Mutating a nanobody against a DNA-binding response regulator

The surface this nanobody covers is a patch of helices and loops, where charged side chains mingle with prolines and other nonpolar groups. It belongs to a DNA-binding response regulator from Gammaproteobacteria, possibly just one domain of the protein.

Target: MTSAVAAPRILVVDDHRKIRDPLAVYLRRHEFEVRTAEDAAGMWQLLRQQAFDVIVLDVMLPDGDGFELCSRLHRREKIPVILLTARDTCADRVRGLDIGADDYVTKPFEPRELVGYVGAALA

Starting nanobody: QVQLQESGGGLVQAGGSLRLSCKASGITLSTYINTWYRQAPGKERELVALIFQSGFTLTVDSVKGRFTISRDNVQNTVYLEMNNLKPEDTAVYYCNAFNEATKEDYWGQGTQVTVSS

A model of the two together, with the target as the first chain:
């Protein structure tokens, strides 16, 4: 195994630049390689182009439902998925657990909170 | 109604300093992520620095060590202290207040910063 020194590769999918940009800045400072997509189509395109170690996925995308996308990813890939959700309601938590999401982050959040979730998902 | 009012821009020599201010009315800035963006002619608007509700700050690498963002919750004002300015810092600087949970997204009018060599 010769890729142990390679930075973990994180895909951040969120349609708000004001979420994507700060996350990318902070994650890169923590030695992660980060790519971003603004919608589900962009996510699938990047997944076809390269491998990722963790996906951070917004539930509300303009062209898709993050819960449904997480379910499709879980069936096809072994990549951990962290969902970003606007509310931490009981219904949303139950649905996420039913589809196999690895964790949730409620908005608003700070990038330093997400680093912890990403680290846990990589372990 | 919500207004973000930027001030403190202007013409300055390279190596100089400016302090930008963004005073808010109609909202409490500390309940939003407060961000300074800048846009140079012909370029996309880019992130410069931001301060979270908690007071946690981030500054992009190109200005790290030279620019500092801060917030005065009593005056409901966000600042951008800019030191050791360079010609490449020339841009219109915009103040933004954003809350992702509510989708509230407020922008100031922009203030011009011009750094002469």
């Amino acid at each position: 195994m010769t890729s142990a020194v390679a930075a973990p590769r994180i895909l951040v999918v969120d349609d708000h630049r004001k979420i994507r940009d700060p996350l990318a800045v902070y994650l890169r400072r923590h030695e992660f390689e980060v790519r971003t997509a603004e919608d589900a189509a962009g996510m699938w395109q990047l997944l076809r182009q390269q491998a990722f170690d963790v996906i951070v996925l917004d539930v509300m995308l303009p062209d898709g439902d993050g819960f449904e996308l997480c379910s499709r990813l879980h069936r096809r890939e072994k990549i951990p998925v962290i969902l970003l959700t606007a509310r931490d309601t009981c219904a949303d938590r139950v649905r996420g657990l039913d589809i196999g999401a690895d964790d949730y982050v409620t908005k608003p959040f700070e990038p330093r909170e997400l680093v912890g979730y990403v680290g846990a998902a990589l372990a | 109604q919500v207004q973000l009012q930027e001030s403190g821009g202007g013409l300055v020599q390279a190596g100089g300093s400016l302090r930008l201010s963004c005073k808010a009315s109609g909202i409490t800035l500390s309940t939003y992520i407060n961000t300074w963006y800048r846009q140079a002619p012909g370029k996309e608007r880019e992130l410069v620095a931001l301060i979270f509700q908690s007071g946690f700050t981030l500054t992009v690498d190109s200005v790290k060590g030279r620019f500092t963002i801060s917030r005065d919750n009593v005056q409901n004002t966000v600042y951008l202290e800019m030191n050791n300015l360079k010609p490449e810092d020339t841009a219109v600087y915009y103040c933004n207040a954003f809350n992702e949970a509510t989708k509230e997204d407020y922008w100031g009018q922009g203030t011009q910063v011009t750094v002469s060599s």

All structures and binding outcomes here are computed, and none has been checked by experiment. Numbering is sequential along each chain and follows no antibody scheme. Each variant is made from, and compared with, the best design so far, called the template. Mutations are always in the binder.

1. What happens when Phe52, a CDR2 residue resting on the target's Glu110 and Pro111, is changed to Tyr? The variant ranks far higher and becomes the template. Tyr52 keeps the same partners, while binder Tyr37 now meets target Lys18 and binder Lys103 hydrogen-bonds to target His16. The added hydroxyl may subtly reseat the nanobody, though its own contacts do not explain the gain.

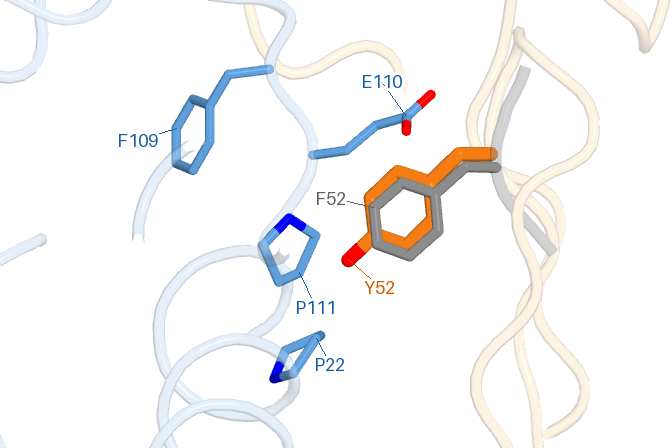
Phe52 to Tyr beside target Pro22, Glu110 and Pro111, with the old side chain gray, the new one orange and target residues blue. Here and below, any dashes link polar atoms that lie close in one sampled model; only those that persist from model to model count as bonds in the text.

2. CDR3's Lys103 lies against target His16 and hydrogen-bonds to it, so what does Lys103 to Ser do? Predicted affinity is about the same, and the template stays. Serine only grazes His16, which suggests that this contact contributes little.

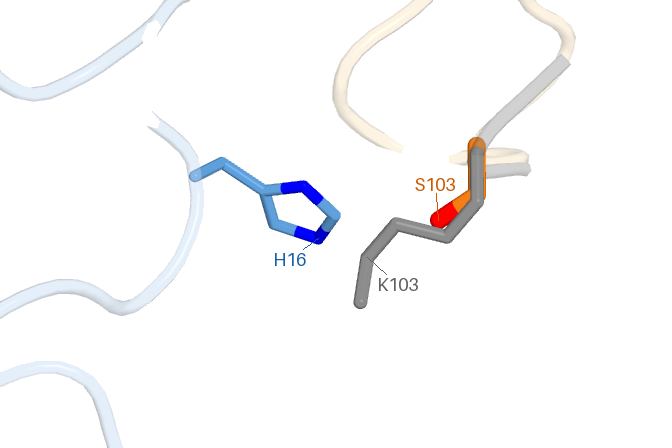
Lys103 to Ser beside target His16.

3. How does Glu100 to Val fare, given that this CDR3 glutamate touches target Ile19, Lys107 and Pro108 and hydrogen-bonds to the backbone of Phe109? The ranking hardly moves, so Glu100 stays. Valine keeps Ile19 and Lys107 but loses the hydrogen bond, and binder Asn96 and Phe98 let go of target Lys18 and His16, respectively. Shedding a charge in the interface may offset these losses.

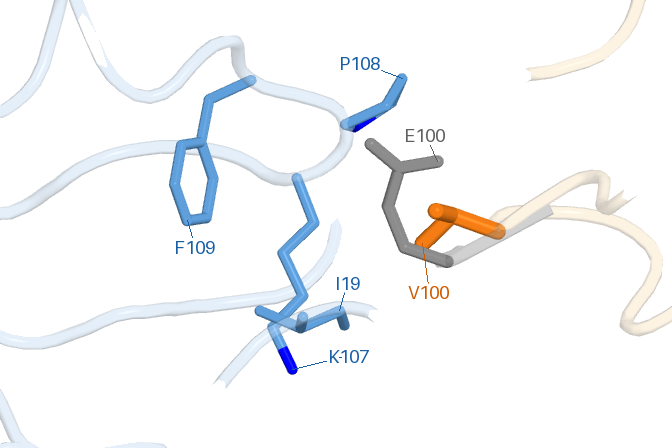
Glu100 to Val among target Ile19, Lys107, Pro108 and Phe109.

4. What comes of Asp105 to Leu, where the CDR3 aspartate forms a salt bridge with target Lys18? By the model, the variant is less likely to bind, and it is dropped. Leucine only leans on Lys18, and a bulkier, oily group may sit poorly by the lysine's charged tip.

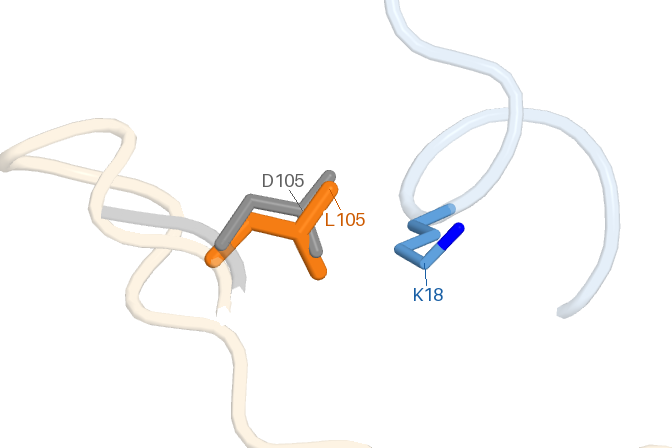
Asp105 to Leu beside target Lys18.

5. And what of Asp105 to Gln, at that same salt bridge? It ranks lower, leaving the template unchanged. Glutamine hydrogen-bonds to target Lys18, but the bond from binder Lys103 to target His16 disappears. Like leucine, it may be too large here for a side chain that offers no opposite charge.

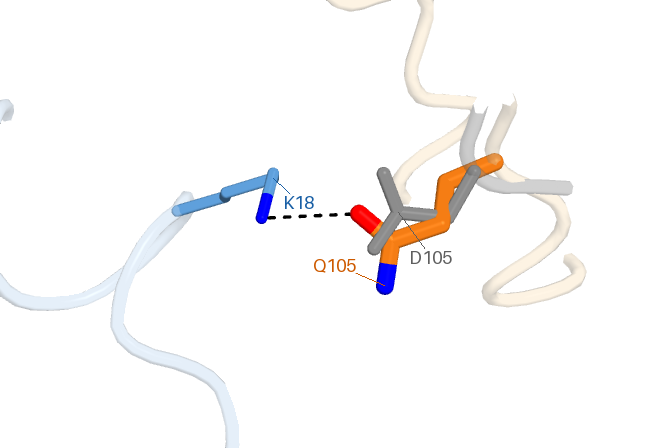
Asp105 to Gln beside target Lys18.

6. What if Ser54 to Arg, Phe56 to Tyr and Phe98 to Tyr come together? In CDR2, Ser54 hydrogen-bonds to target Glu110, and Phe56 lies on Tyr26, Glu110 and Arg112; in CDR3, Phe98 covers target His16, Lys18 and Ile19. Predicted affinity is much lower, and none is kept. Arg54 pairs with target Glu113 instead, both tyrosines retain the old partners, and binder Lys103 pairs with target Asp15. Losing the Glu110 bond or burying hydroxyls could be costly, but the effects cannot be separated.

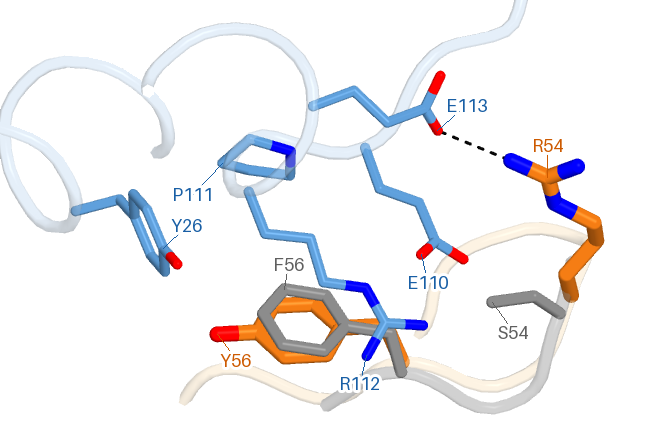
Phe56 to Tyr and Ser54 to Arg near target Tyr26, Glu110, Arg112 and Glu113.

7. How do Tyr52 to Phe, Ser54 to Val and Ala101 to Val combine? Tyr52 rests on target Glu110 and Pro111, Ser54 bonds to Glu110, and CDR3's Ala101 brushes target Lys107. The variant ranks far lower and is discarded. Val101 reaches Ala86 and Lys107, but Phe52 leaves Glu110 and Val54 cannot hydrogen-bond to it. Undoing the first variant's gain probably contributes, perhaps along with the lost bond.

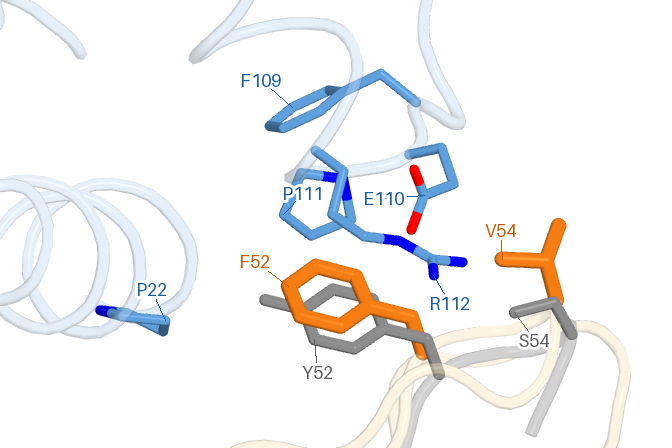
Tyr52 to Phe and Ser54 to Val near target Glu110, Pro111 and Arg112.

8. What follows from Phe56 to Glu, Leu58 to Tyr and Glu100 to Arg? Phe56 covers target Tyr26, Glu110 and Arg112, CDR2's Leu58 sits on Pro22, Val25 and Tyr26, and Glu100 lies by Ile19 and the Lys107 to Phe109 stretch. By the model, binding is far less likely, and the template stands. No reliable arrangement of the complex emerges, so new contacts are unknown. Disrupted nonpolar packing or an arginine near target Lys107 might be responsible.

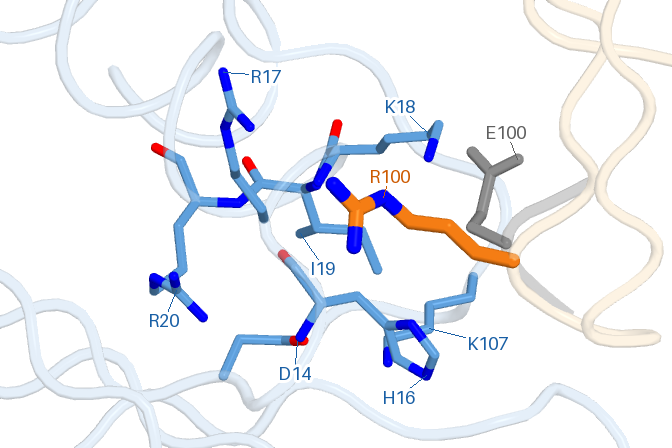
Glu100 to Arg, with the variant overlaid on the template's pose, near target Lys18, Ile19 and Lys107.

9. What about Leu58 to Val, Asn96 to Gln and Ala101 to Trp? Leu58 contacts target Pro22, Val25 and Tyr26, CDR3's Asn96 touches Lys18, and Ala101 skims Lys107. This variant ranks far lower and is set aside. The model cannot place it with confidence, so underfilling at 58 or crowding at 96 or 101 are only guesses.

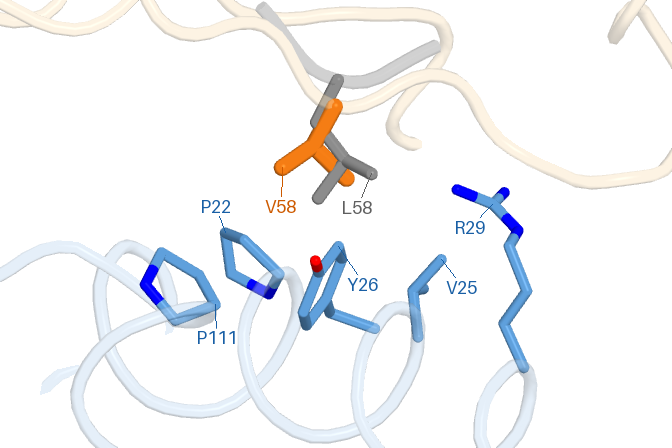
Leu58 to Val near target Pro22, Val25 and Tyr26.

10. What does Phe56 to Asn do alone, replacing the ring that lies on target Tyr26, Glu110 and Arg112? Predicted affinity is far lower, so Phe56 stays. Asparagine hydrogen-bonds to Glu110 and still touches Arg112, but loses Tyr26. A polar bond apparently cannot replace the ring's broad packing.

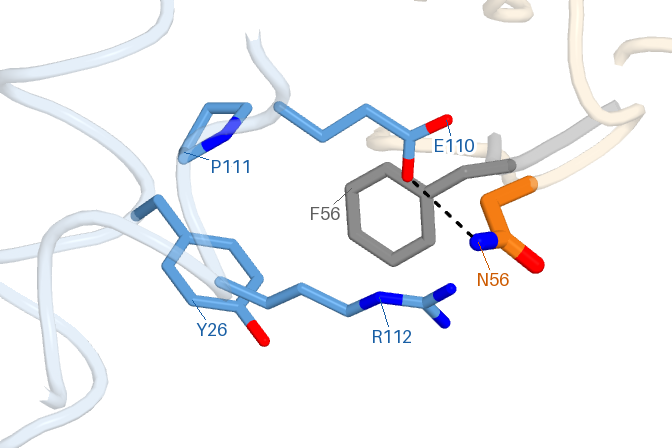
Phe56 to Asn near target Tyr26, Glu110, Pro111 and Arg112.

11. How does Glu100 to Gln turn out, where the glutamate touches target Ile19, Lys107 and Pro108 and bonds to the Phe109 backbone? It ranks higher and becomes the template. Glutamine keeps that bond and trades contact with Lys107 for Phe109, while binder Arg45 loses a backbone hydrogen bond with target Arg17. A neutral amide probably costs less to bury and, unlike valine, can still hydrogen-bond.

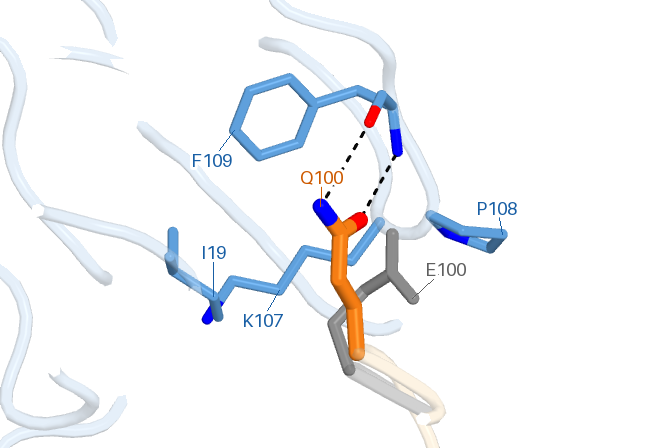
Glu100 to Gln among target Ile19, Lys107, Pro108 and Phe109.

12. What is the effect of Asn34 to Thr, at a CDR1 position with no lasting target contact? The ranking is essentially unchanged, and Asn34 stays. Threonine makes no stable contact either, which likely explains the indifference.

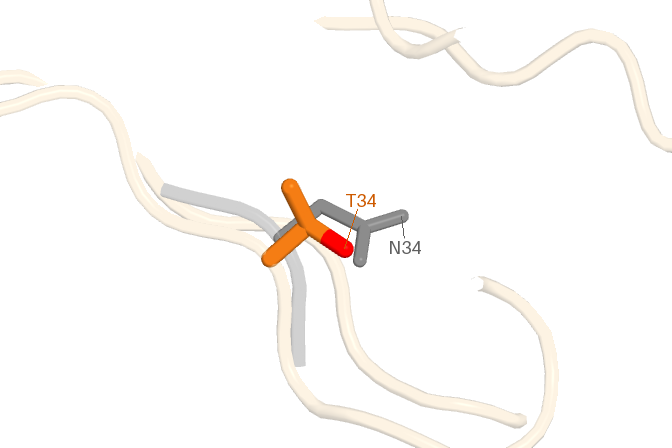
Asn34 to Thr, with no target residue near enough to draw.

13. Where do Gln53 to Glu, Ser54 to Thr and Ala101 to Leu lead? CDR2's Gln53 grazes target Pro108, Ser54 bonds to Glu110, and Ala101 brushes Lys107 and Pro108. Predicted affinity is higher, and all three enter the template. Glu53 stays peripheral, Thr54 keeps the bond and adds packing on Glu110, and Leu101 settles on Ala86, Lys107 and Pro108. Binder Phe56 gains target Pro111, while Gln100 loses its packing on target Ile19 and Phe109. Fuller packing may help, but no single mutation can take the credit.

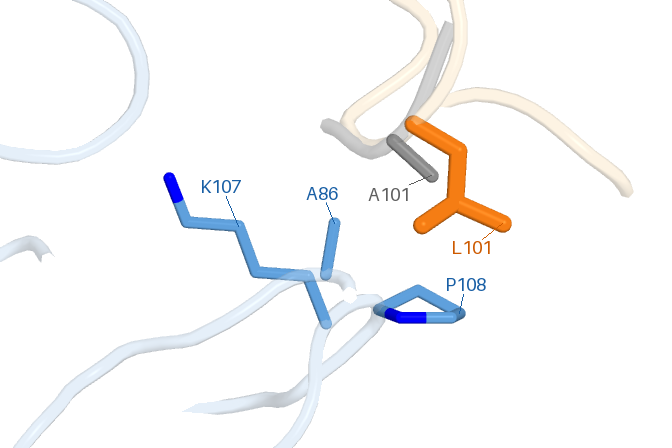
Ala101 to Leu near target Ala86, Lys107 and Pro108.

14. How does Asn34 to Thr behave in this template, where the asparagine still has no regular target partner? The two rank about level, and the mutation is left out. Threonine again stays clear of the interface.

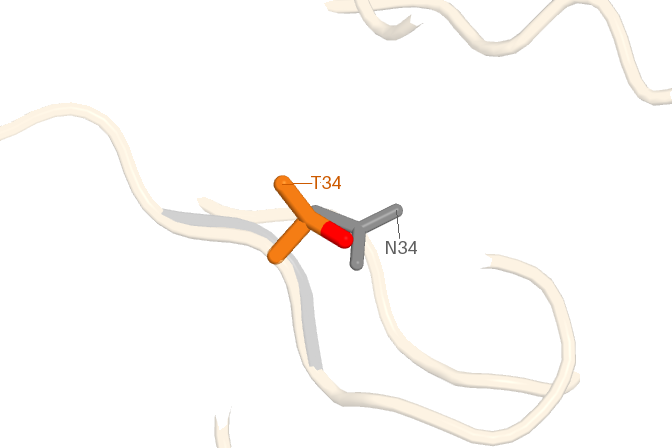
Asn34 to Thr, with no target residue within drawing range.

15. What results from Asp105 to Ser, given the aspartate's packing and salt bridge with target Lys18? By the model, binding is about as likely, and Asp105 remains. Serine scarcely reaches Lys18, and binder Tyr37 and Leu101 lose target Lys18 and Ala86, respectively. The salt bridge thus looks dispensable here, so bulk may have hurt leucine and glutamine, though they were tried in an earlier template.

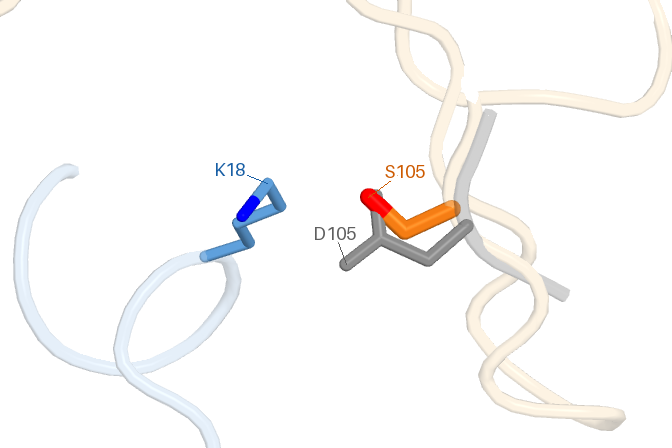
Asp105 to Ser beside target Lys18.

16. Leu101 covers target Ala86, Lys107 and Pro108, so how does Leu101 to Glu compare? Predicted affinity holds steady, and leucine is retained. Glutamate loses Ala86 but keeps the other partners, suggesting that the site does not need a hydrophobic tip.

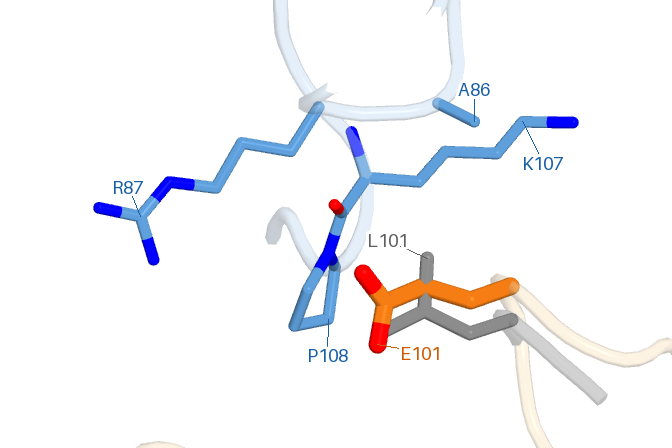
Leu101 to Glu near target Ala86, Arg87, Lys107 and Pro108.

17. What changes with Thr59 to Val, where the CDR2 threonine has a backbone hydrogen bond with target Arg29? The variant ranks about the same and is not adopted. The bond survives, presumably because it does not depend on the threonine's hydroxyl.

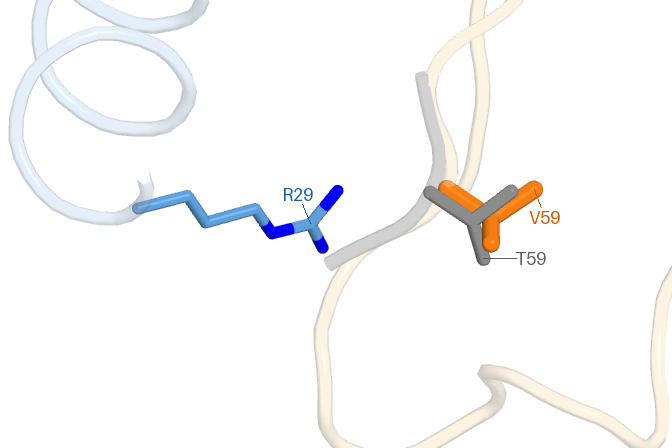
Thr59 to Val beside target Arg29.

18. How do Tyr52 to Trp, Phe98 to Leu and Asp105 to Gly fare together? Tyr52 rests on target Glu110 and Pro111, Phe98 covers His16, Lys18 and Ile19, and Asp105 pairs with Lys18. The variant ranks lower, and the template stands. Trp52 adds Pro22, Leu98 keeps the same partners, and Gly105 loses contact. Binder Lys103 gains salt bridges with target Asp15 and Asp58 and a backbone bond with His16. These gains may be outweighed by a looser CDR3 or the missing Tyr52 hydroxyl, but the cause is unresolved.

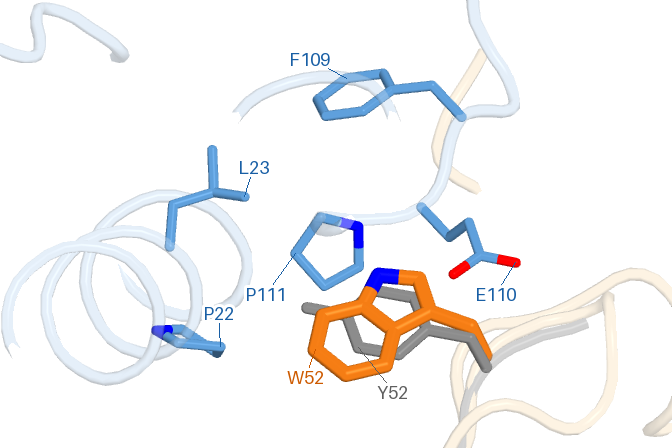
Tyr52 to Trp near target Pro22, Phe109, Glu110 and Pro111.

The best design is variant 13, which carries Phe52 to Tyr, Gln53 to Glu, Ser54 to Thr, Glu100 to Gln and Ala101 to Leu. It ranks far above the start, and its interface is predicted with confidence.

Final nanobody: QVQLQESGGGLVQAGGSLRLSCKASGITLSTYINTWYRQAPGKERELVALIYETGFTLTVDSVKGRFTISRDNVQNTVYLEMNNLKPEDTAVYYCNAFNQLTKEDYWGQGTQVTVSS

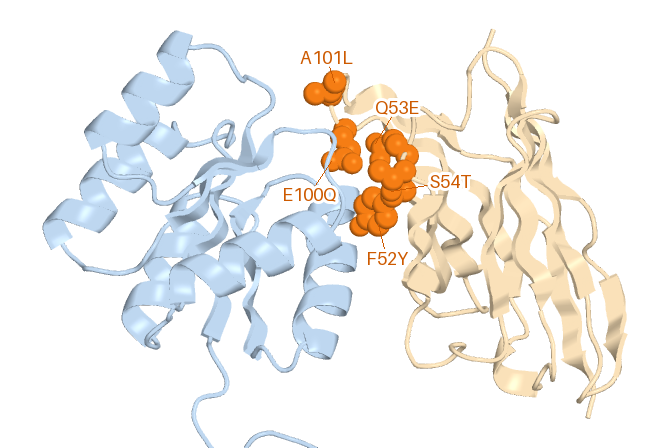
The final complex, with the target pale blue, the binder pale orange and side chains that differ from the start as orange spheres.

What does this target want from a binder? In CDR2, the predictions favor Tyr52 over target Glu110 and Pro111, and the Phe56 ring across target Tyr26 and Arg112. Less directly, they support a small hydroxyl side chain at 54 for target Glu110 and leucine at 58 for target Pro22, Val25 and Tyr26. In CDR3, they favor a neutral amide at 100 that reaches the target's Phe109 backbone, and a short polar side chain at 105 beside target Lys18. Binder Tyr37, Asn96, Phe98 and Trp107 also surround that lysine, and binder Asp61 pairs with target Arg29, although none was tested alone.

Binder positions 34, 59, 101 and 103 tolerate the single changes tried. The predictions argue against a small polar residue at 56, larger uncharged residues at 105, and trusting added contacts or salt bridges as a sign of a better design.